# Shaping a nanobody against a ribonuclease P protein

A histidine, able to offer both hydrogen bonds and a ring surface, sat on a helix of the target, the ribonuclease P protein component from Halorhodospira. Beside it lay a strand and arginine-bearing loops. The binder was a nanobody (VHH) of 125 residues.

Target sequence: MSADERFPRGARLLRRREFEGVLRAPEWRTANRYFRVSARQNQCGRPRLGLAVPKRVLRLAIQRHRVKRIIRESFRVRQGGLPDHDFVVGVRGAVAEADNATLFSALEELWAHARGRPCDGS

Starting design: QVQLVESGGGSVQAGGSLRLSCAASGSTLNIMSYGWFRQAPGKEREGVAALYTDDNTPYYANSVKGRFTVSLDNAKNTVYLQMNSLKPEDTALYYCAASKLEDDYPLSRRLYKYWGQGTQVTVSA

Folding the sequences together gives this model.
Amino acid sequence: MSADERFPRGARLLRRREFEGVLRAPEWRTANRYFRVSARQNQCGRPRLGLAVPKRVLRLAIQRHRVKRIIRESFRVRQGGLPDHDFVVGVRGAVAEADNATLFSALEELWAHARGRPCDGS
Amino acid sequence: QVQLVESGGGSVQAGGSLRLSCAASGSTLNIMSYGWFRQAPGKEREGVAALYTDDNTPYYANSVKGRFTVSLDNAKNTVYLQMNSLKPEDTALYYCAASKLEDDYPLSRRLYKYWGQGTQVTVSA
């Protein structure tokens, strides 16, 4: 249980400019039915996560909190194999009706796809 | 979870046409991409055409652009490859492929997880 693993601040994409830079000019993008991922190589020596969970897609705060928690937890568990990129994860409307297991499985598919990318992108 | 079955292959003389079909079954609601790939003897499997299911945007390899058309019938969960003006170099085993993902490289094998067994297309000179 030394893995009382918090989502450390260094793993968060906190600066607005960095967040917006990933969305404006991603090096690559991946999506499935539930989530969109935009990614851009960083100089921080670790993967970092930003969340795009707008009210326009999920109207209720409890819905947004639920999905944000699921995304953060999935990233925390899987980050060890991810390239040193800034990842912005957006949500699609289908997330509202999906159970937690479905959402975790969908995120795992996205992380697995991201791990298959070399640093120089191909 | 997803099964793909190709049909429509056969032999045709150069200049002819064939239409391939790929019926998808199983967990098809989550399919985001369909692709057609081909493999000639002694060569690597290469992407020929692909389609994203949300807006039906097609993508084509340069070698087939203008001659092949990919399309999707959502009601039948069937993707088609219309092949016109066929050439001997189009001779190959053609595979249907599907993915629950989309990305920026729709003709890359790496995107696709589900594959059919293939249907042979042979084009005589």
């Amino acid at each position: 249980m030394s893995a009382d693993e918090r989502f450390p601040r260094g793993a968060r994409l906190l600066r607005r400019r960095e967040f917006e830079g990933v969305l404006r000019a991603p090096e690559w993008r991946t999506a499935n039915r539930y989530f969109r991922v935009s990614a851009r190589q960083n100089q921080c020596g670790r993967p970092r996560l930003g969340l795009a969970v707008p009210k326009r897609v999920l109207r209720l705060a409890i819905q947004r909190h639920r999905v944000k928690r699921i995304i953060r937890e999935s990233f925390r568990v899987r980050q060890g194999g991810l390239p040193d990129h800034d990842f912005v994860v957006g949500v699609r409307g289908a997330v509202a009706e999906a159970d937690n297991a479905t959402l975790f499985s969908a995120l795992e598919e996205l992380w697995a796809h991201a791990r298959g990318r070399p640093c120089d992108g191909s | 979870q997803v099964q793909l079955v190709e049909s429509g292959g056969g032999s045709v003389q150069a200049g002819g046409s064939l239409r391939l079909s790929c019926a998808a079954s199983g967990s098809t609601l989550n399919i985001m991409s369909y692709g057609w790939f081909r493999q000639a003897p002694g060569k690597e499997r290469e992407g020929v055409a692909a389609l994203y299911t949300d807006d039906n945007t097609p993508y084509y390899a340069n070698s087939v652009k203008g001659r092949f058309t990919v399309s999707l019938d959502n009601a039948k969960n069937t993707v088609y490859l219309q092949m016109n003006s066929l050439k001997p170099e189009d001779t190959a085993l053609y595979y249907c492929a599907a993915s629950k993902l989309e990305d920026d490289y729709p003709l890359s094998r790496r995107l696709y997880k589900y594959w059919g067994q293939g249907t042979q297309v042979t084009v005589s000179a």

All structures and binding effects were computed, and none was measured. Numbering runs sequentially along each chain, without an antibody scheme. Each step made substitutions in the binder and was compared with the baseline, the best design up to that point.

At the start, the binder's CDR3 loop ran along the target's strand at Arg29 to Ala31 and reached its helix at Glu109 and His113. CDR1 touched the target's Asn32 and Arg33.

## Step 1. Positions 30, 32 and 102

Changing asparagine 30 to tryptophan, methionine 32 to tyrosine and glutamate 102 to isoleucine decreased predicted affinity. In CDR1, Trp30 settled against the target's Tyr34, and Tyr32 added target Arg33 to the existing Asn32 contact. In CDR3, Ile102 kept the backbone pairing with target Ala31. However, binder Leu29 left Arg33 and binder Leu101 left target Thr30, so the bulkier rings may have displaced their neighbours. The baseline stayed.

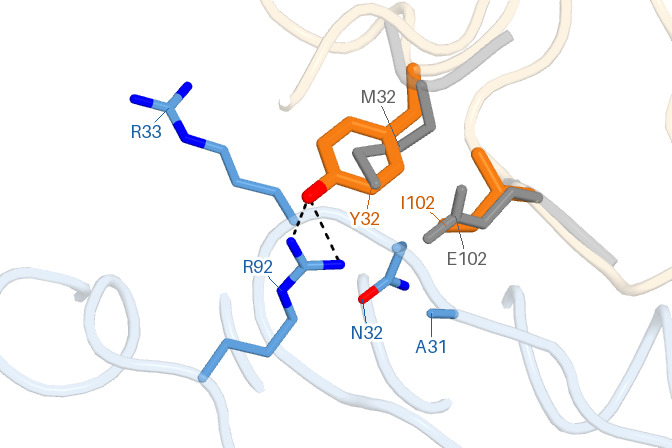
Glutamate 102 to isoleucine and methionine 32 to tyrosine near target Ala31, Asn32 and Arg33, with old side chains gray, new ones orange and target residues blue. Here and below, any dashes link polar atoms that lie close in one sampled model; the text goes by what most predictions agree on, which may be fewer bonds.

## Step 2. Position 100

Lysine 100 to serine, in CDR3, improved predicted binding and became the baseline. Lysine had rested against the target's Glu109 without forming a salt bridge, whereas serine hydrogen-bonded to it. The loop also resettled, with binder Leu101 trading target Thr30 and Asn32 for Glu109. A short hydroxyl side chain probably fitted here better than a long, flexible one.

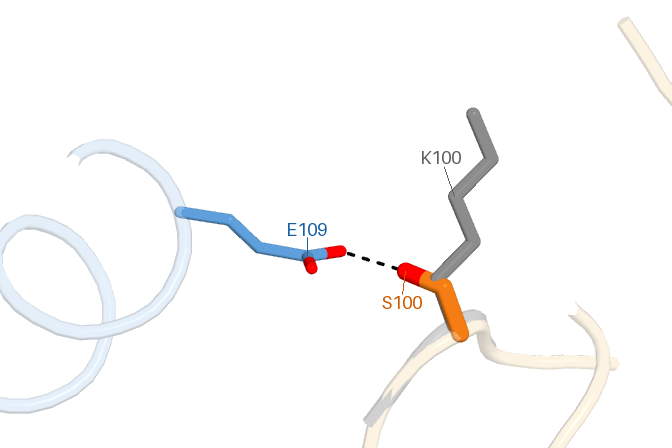
Lysine 100 to serine beside target Glu109.

## Step 3. Positions 29, 104 and 105

Together, leucine 29 to isoleucine, aspartate 104 to glutamine and tyrosine 105 to arginine were predicted to be neutral. Ile29 sat more firmly against target Arg33. Gln104 gave up the salt bridge to target Arg29 but still bonded to its backbone and reached Trp28, while Arg105 lost the tyrosine's contact with target Arg117. Gains and losses may have cancelled, and nothing was kept.

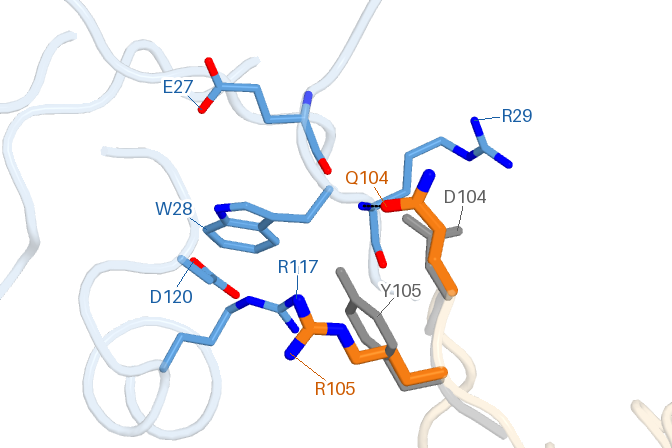
Aspartate 104 to glutamine and tyrosine 105 to arginine near target Trp28, Arg29 and Arg117.

## Step 4. Position 104

With aspartate 104 to glutamate, the modelled interaction got weaker, and the baseline held. The longer acid retained the bond to the target's Arg29 backbone and touched Trp28, but its salt bridge moved from Arg29 to Arg117. Since the charge was the same, the extra length was the likely cost.

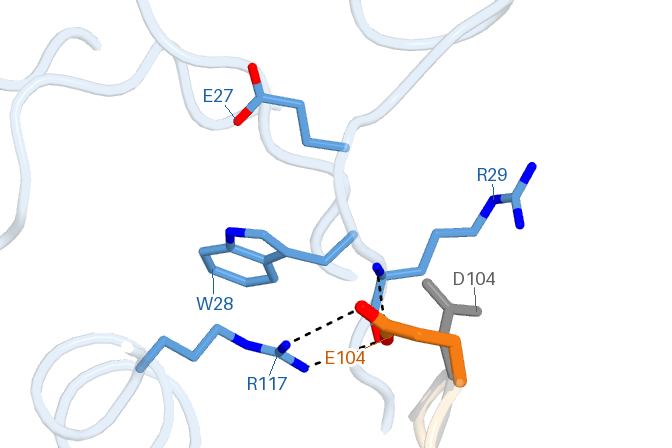
Aspartate 104 to glutamate among target Trp28, Arg29 and Arg117.

## Step 5. Position 103

Aspartate 103 to phenylalanine was predicted to be strongly deleterious and was dropped. This CDR3 aspartate had lain against the target's Thr30 and hydrogen-bonded to His113, linking strand and helix. With phenylalanine, the binder could not be placed reliably. A large nonpolar ring cannot make that bond and may not have fitted the space.

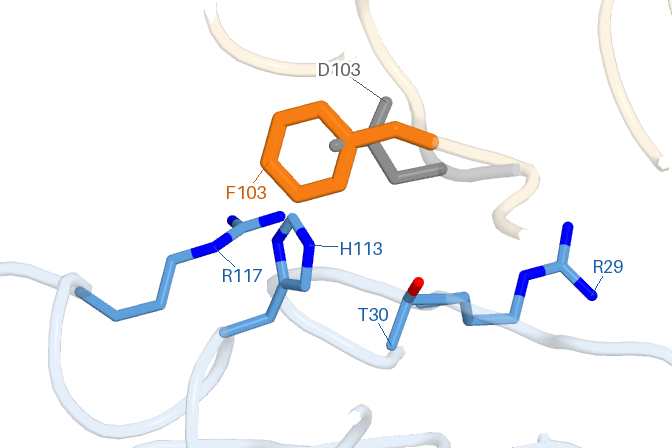
Aspartate 103 to phenylalanine near target Thr30, His113 and Arg117.

## Step 6. Position 100

Serine 100 to threonine left predicted binding essentially unchanged. Threonine's hydroxyl preserved the hydrogen bond to target Glu109, and its extra methyl group seemed tolerable, although binder residues 102 and 103 lost contact with target Thr30. Serine stayed.

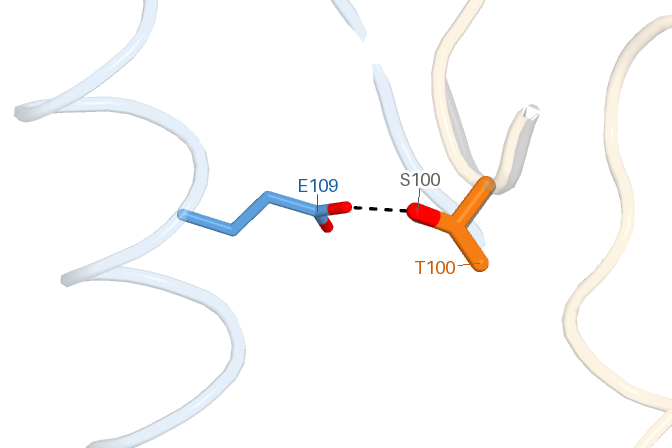
Serine 100 to threonine beside target Glu109.

## Step 7. Positions 101, 102 and 105

Leucine 101 to arginine, glutamate 102 to isoleucine and tyrosine 105 to leucine reduced predicted binding. Arg101 kept leucine's helix contacts and added hydrogen bonds to the target's Thr30 and His113, but binder Asp103 lost its own bond to His113. Ile102 preserved the backbone bonds, while Leu105 fell away from target Arg117. Arginine may have competed with Asp103, though no substitution was isolated. All were discarded.

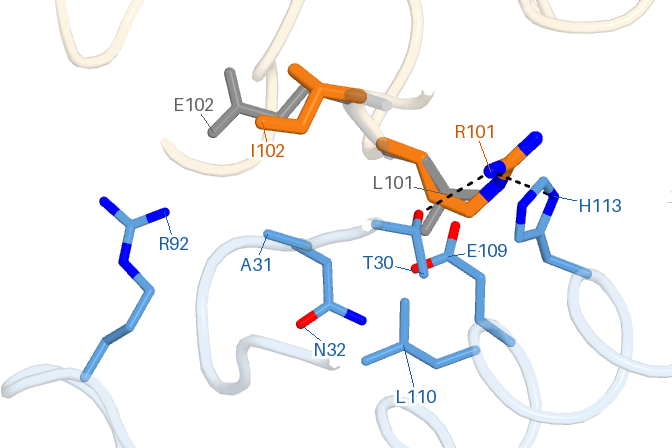
Leucine 101 to arginine and glutamate 102 to isoleucine near target Thr30, Ala31, Glu109 and His113.

## Step 8. Position 110

Predicted affinity decreased sharply when arginine 110 was changed to tyrosine. This CDR3 arginine had bonded to the target's backbone at His113 and Gly116, despite lying near the like charge of Arg117. Tyrosine kept those bonds, removed the repulsion and extended to target Pro118. The contacts did not explain the loss, and arginine remained.

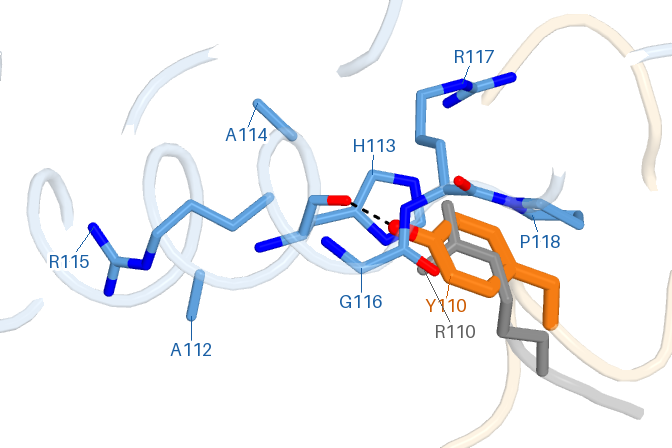
Arginine 110 to tyrosine near target His113, Gly116, Arg117 and Pro118.

## Step 9. Positions 32, 54 and 102

Methionine 32 to leucine, aspartate 54 to glutamate and glutamate 102 to methionine increased predicted affinity, giving a new baseline. Leu32 maintained the contact with target Asn32. In CDR2, Asp54 had only grazed the target's Arg92, whereas the longer Glu54 formed a salt bridge with it. Met102 lost a bond to target Thr30 but stayed paired with Ala31. The salt bridge was a plausible contributor, but the credit belonged to the set.

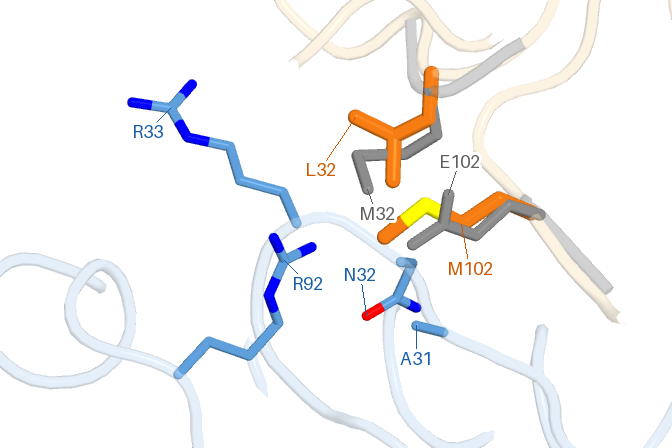
Glutamate 102 to methionine and methionine 32 to leucine near target Ala31, Asn32 and Arg92.

## Step 10. Position 108

Serine 108 to alanine was predicted to be neutral and was not retained. Neither side chain at this CDR3 position had a lasting contact with the target. Binder Tyr105 and Arg110 gained contacts at the target's C-terminal tail, with no evident benefit.

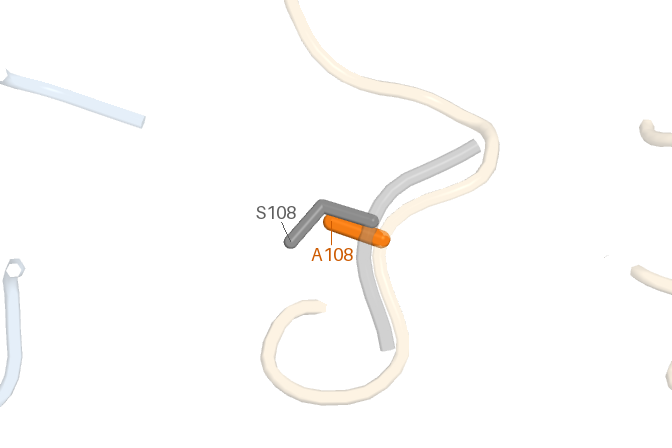
Serine 108 to alanine, with no target residue near enough to be drawn.

## Step 11. Positions 100, 104 and 112

After serine 100 to tyrosine, aspartate 104 to glutamine and tyrosine 112 to tryptophan, the modelled interaction got much weaker. Tyr100 lost the hydrogen bond to target Glu109 and only brushed its surroundings. Gln104 held the target's Arg29 backbone without the salt bridge, and position 112 in CDR3 stayed clear of the target. Bulk at position 100 was a reasonable but unproven suspect. The baseline stood.

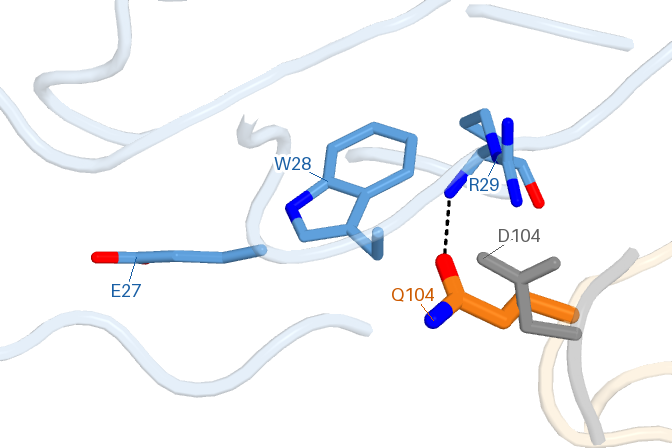
Aspartate 104 to glutamine beside target Glu27, Trp28 and Arg29.

## Step 12. Position 104

Aspartate 104 to threonine was predicted to be beneficial and entered the baseline. Threonine surrendered the salt bridge to target Arg29, but leaned against Trp28 and added a main-chain pairing with Arg29. Next door, binder Asp103 gained a hydrogen bond to target Thr30. Beta-branched residues favor extended backbones, so threonine may have helped the loop lie along the target's strand.

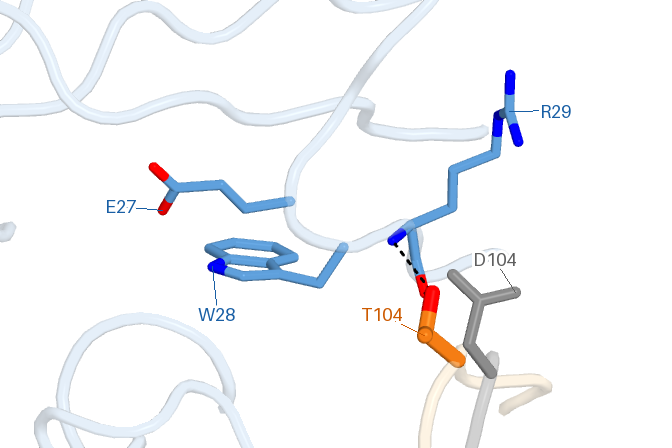
Aspartate 104 to threonine beside target Trp28 and Arg29.

## Step 13. Positions 100, 110 and 111

Serine 100 to alanine, arginine 110 to lysine and leucine 111 to alanine greatly reduced predicted binding and were set aside. Ser100 had bonded to target Glu109, while Arg110 and its CDR3 neighbour Leu111 had both touched target His113. No dependable complex emerged, perhaps because several contacts with the helix were disturbed at once.

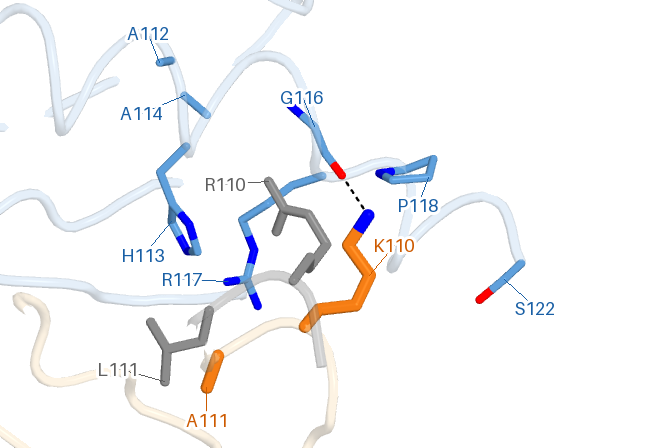
Arginine 110 to lysine and leucine 111 to alanine near target His113, Gly116 and Arg117.

## Step 14. Positions 101, 105 and 110

A steep decrease in predicted affinity followed leucine 101 to tyrosine, tyrosine 105 to glutamate and arginine 110 to lysine. Leu101 had nestled among the target's Thr30, Asn32, Glu109 and His113, and Tyr105 had rested on its Gly121 and Ser122. The binder's new position was too uncertain to interpret. Lysine 110 was shared with step 13 but never tested alone, so the cause remained open. The baseline was kept.

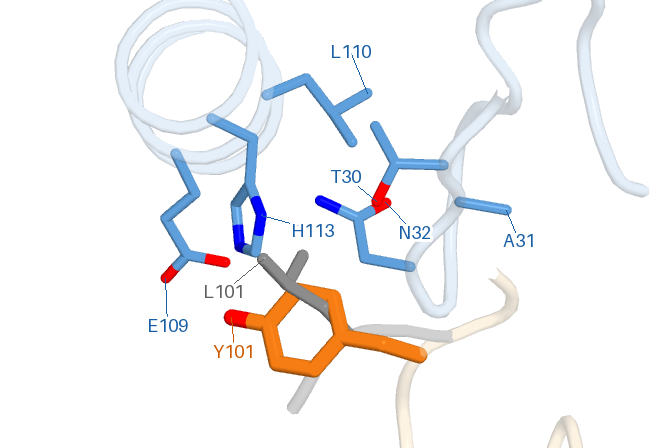
Leucine 101 to tyrosine among target Thr30, Asn32, Glu109 and His113.

## Step 15. Position 110

Arginine 110 to glycine left predicted affinity about the same, so arginine stayed. Its extensive contacts, from target His113 to Ser122, shrank to a faint touch on His113. Relief of the repulsion with target Arg117 may have offset that loss, although the same relief had not rescued tyrosine. A residue with many contacts evidently need not contribute much overall.

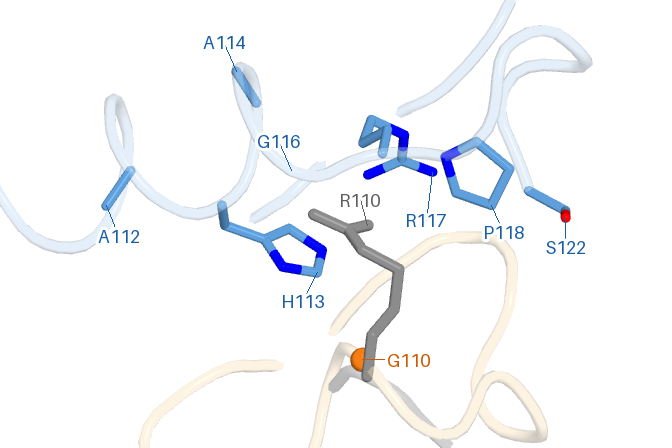
Arginine 110 to glycine near target His113, Arg117 and Ser122.

## Step 16. Positions 102, 104 and 105

The combination of methionine 102 to threonine, threonine 104 to glutamine and tyrosine 105 to leucine was predicted to be highly deleterious. Thr102 and Gln104 kept the strand pairing and added bonds to target Thr30 and Glu27, respectively. However, Leu105 lost the target's tail, and binder Leu101 and Asp103 lost their hold on Thr30. The loop may have shifted unfavorably, and none of these substitutions was carried forward.

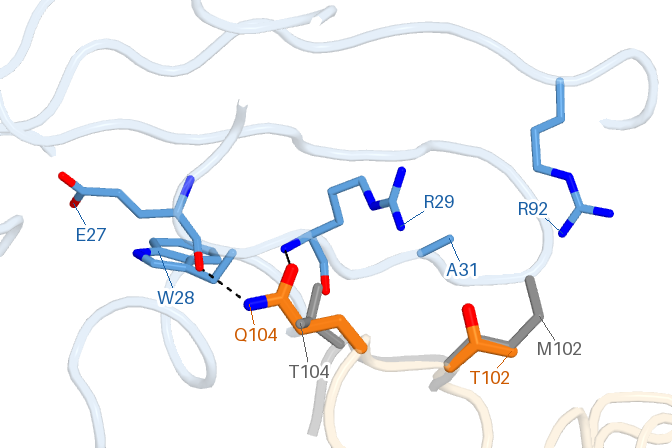
Threonine 104 to glutamine and methionine 102 to threonine along target Glu27, Trp28, Arg29 and Ala31.

## Step 17. Position 103

Aspartate 103 to histidine weakened the modelled interaction and was not adopted. Aspartate had hydrogen-bonded to the target's Thr30 and His113 and formed a salt bridge with Arg117. Histidine lay against target Trp28, Thr30 and His113 but made none of those bonds. Together with step 5, this suggested a need for a small acid rather than a ring.

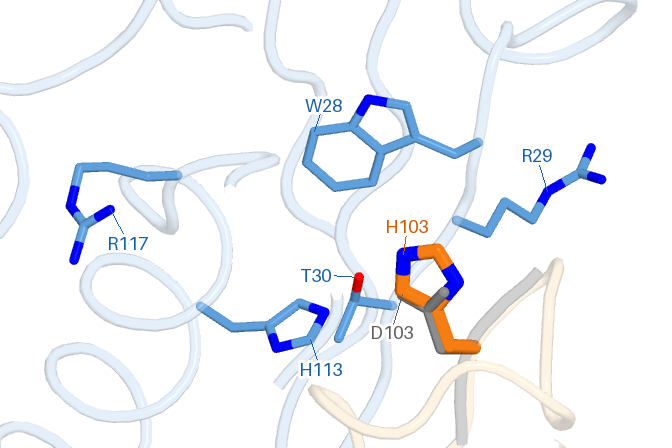
Aspartate 103 to histidine among target Trp28, Thr30, His113 and Arg117.

## The resulting design

The best design came from step 12 and carried Leu32, Glu54, Ser100, Met102 and Thr104. Its predicted binding was greatly improved over the start, and its interface was modelled with confidence.

Final design: QVQLVESGGGSVQAGGSLRLSCAASGSTLNILSYGWFRQAPGKEREGVAALYTEDNTPYYANSVKGRFTVSLDNAKNTVYLQMNSLKPEDTALYYCAASSLMDTYPLSRRLYKYWGQGTQVTVSA

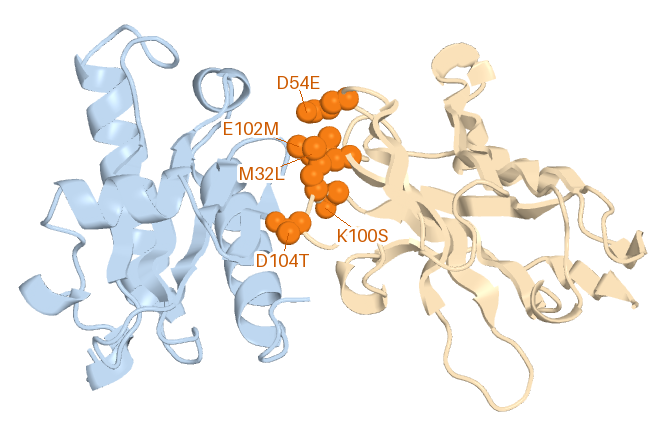
The whole final complex, with the target pale blue, the binder pale orange and side chains that differ from the start as orange spheres.

## What this target wants

The predictions favored a CDR3 that paired with the target's strand while holding its helix, chiefly through binder positions 100 to 104. They preferred a small hydroxyl residue at 100 for target Glu109, aspartate at 103 among target Thr30, His113 and Arg117, and threonine at 104 beside target Trp28 and Arg29. Position 102 bonded to target Ala31 through its backbone with every side chain tried.

Support for Leu101, Tyr105, Leu32, Met102 and the Glu54 salt bridge to target Arg92 was less direct, because those positions changed only in combinations. The binder's Arg110 could give way to glycine despite its many contacts.

The predictions argued against rings at 103, glutamate at 104, tyrosine at 110 and, more tentatively, bulky residues at 100 and 101. Short side chains suited to their partners generally fared better than larger ones that merely added contact.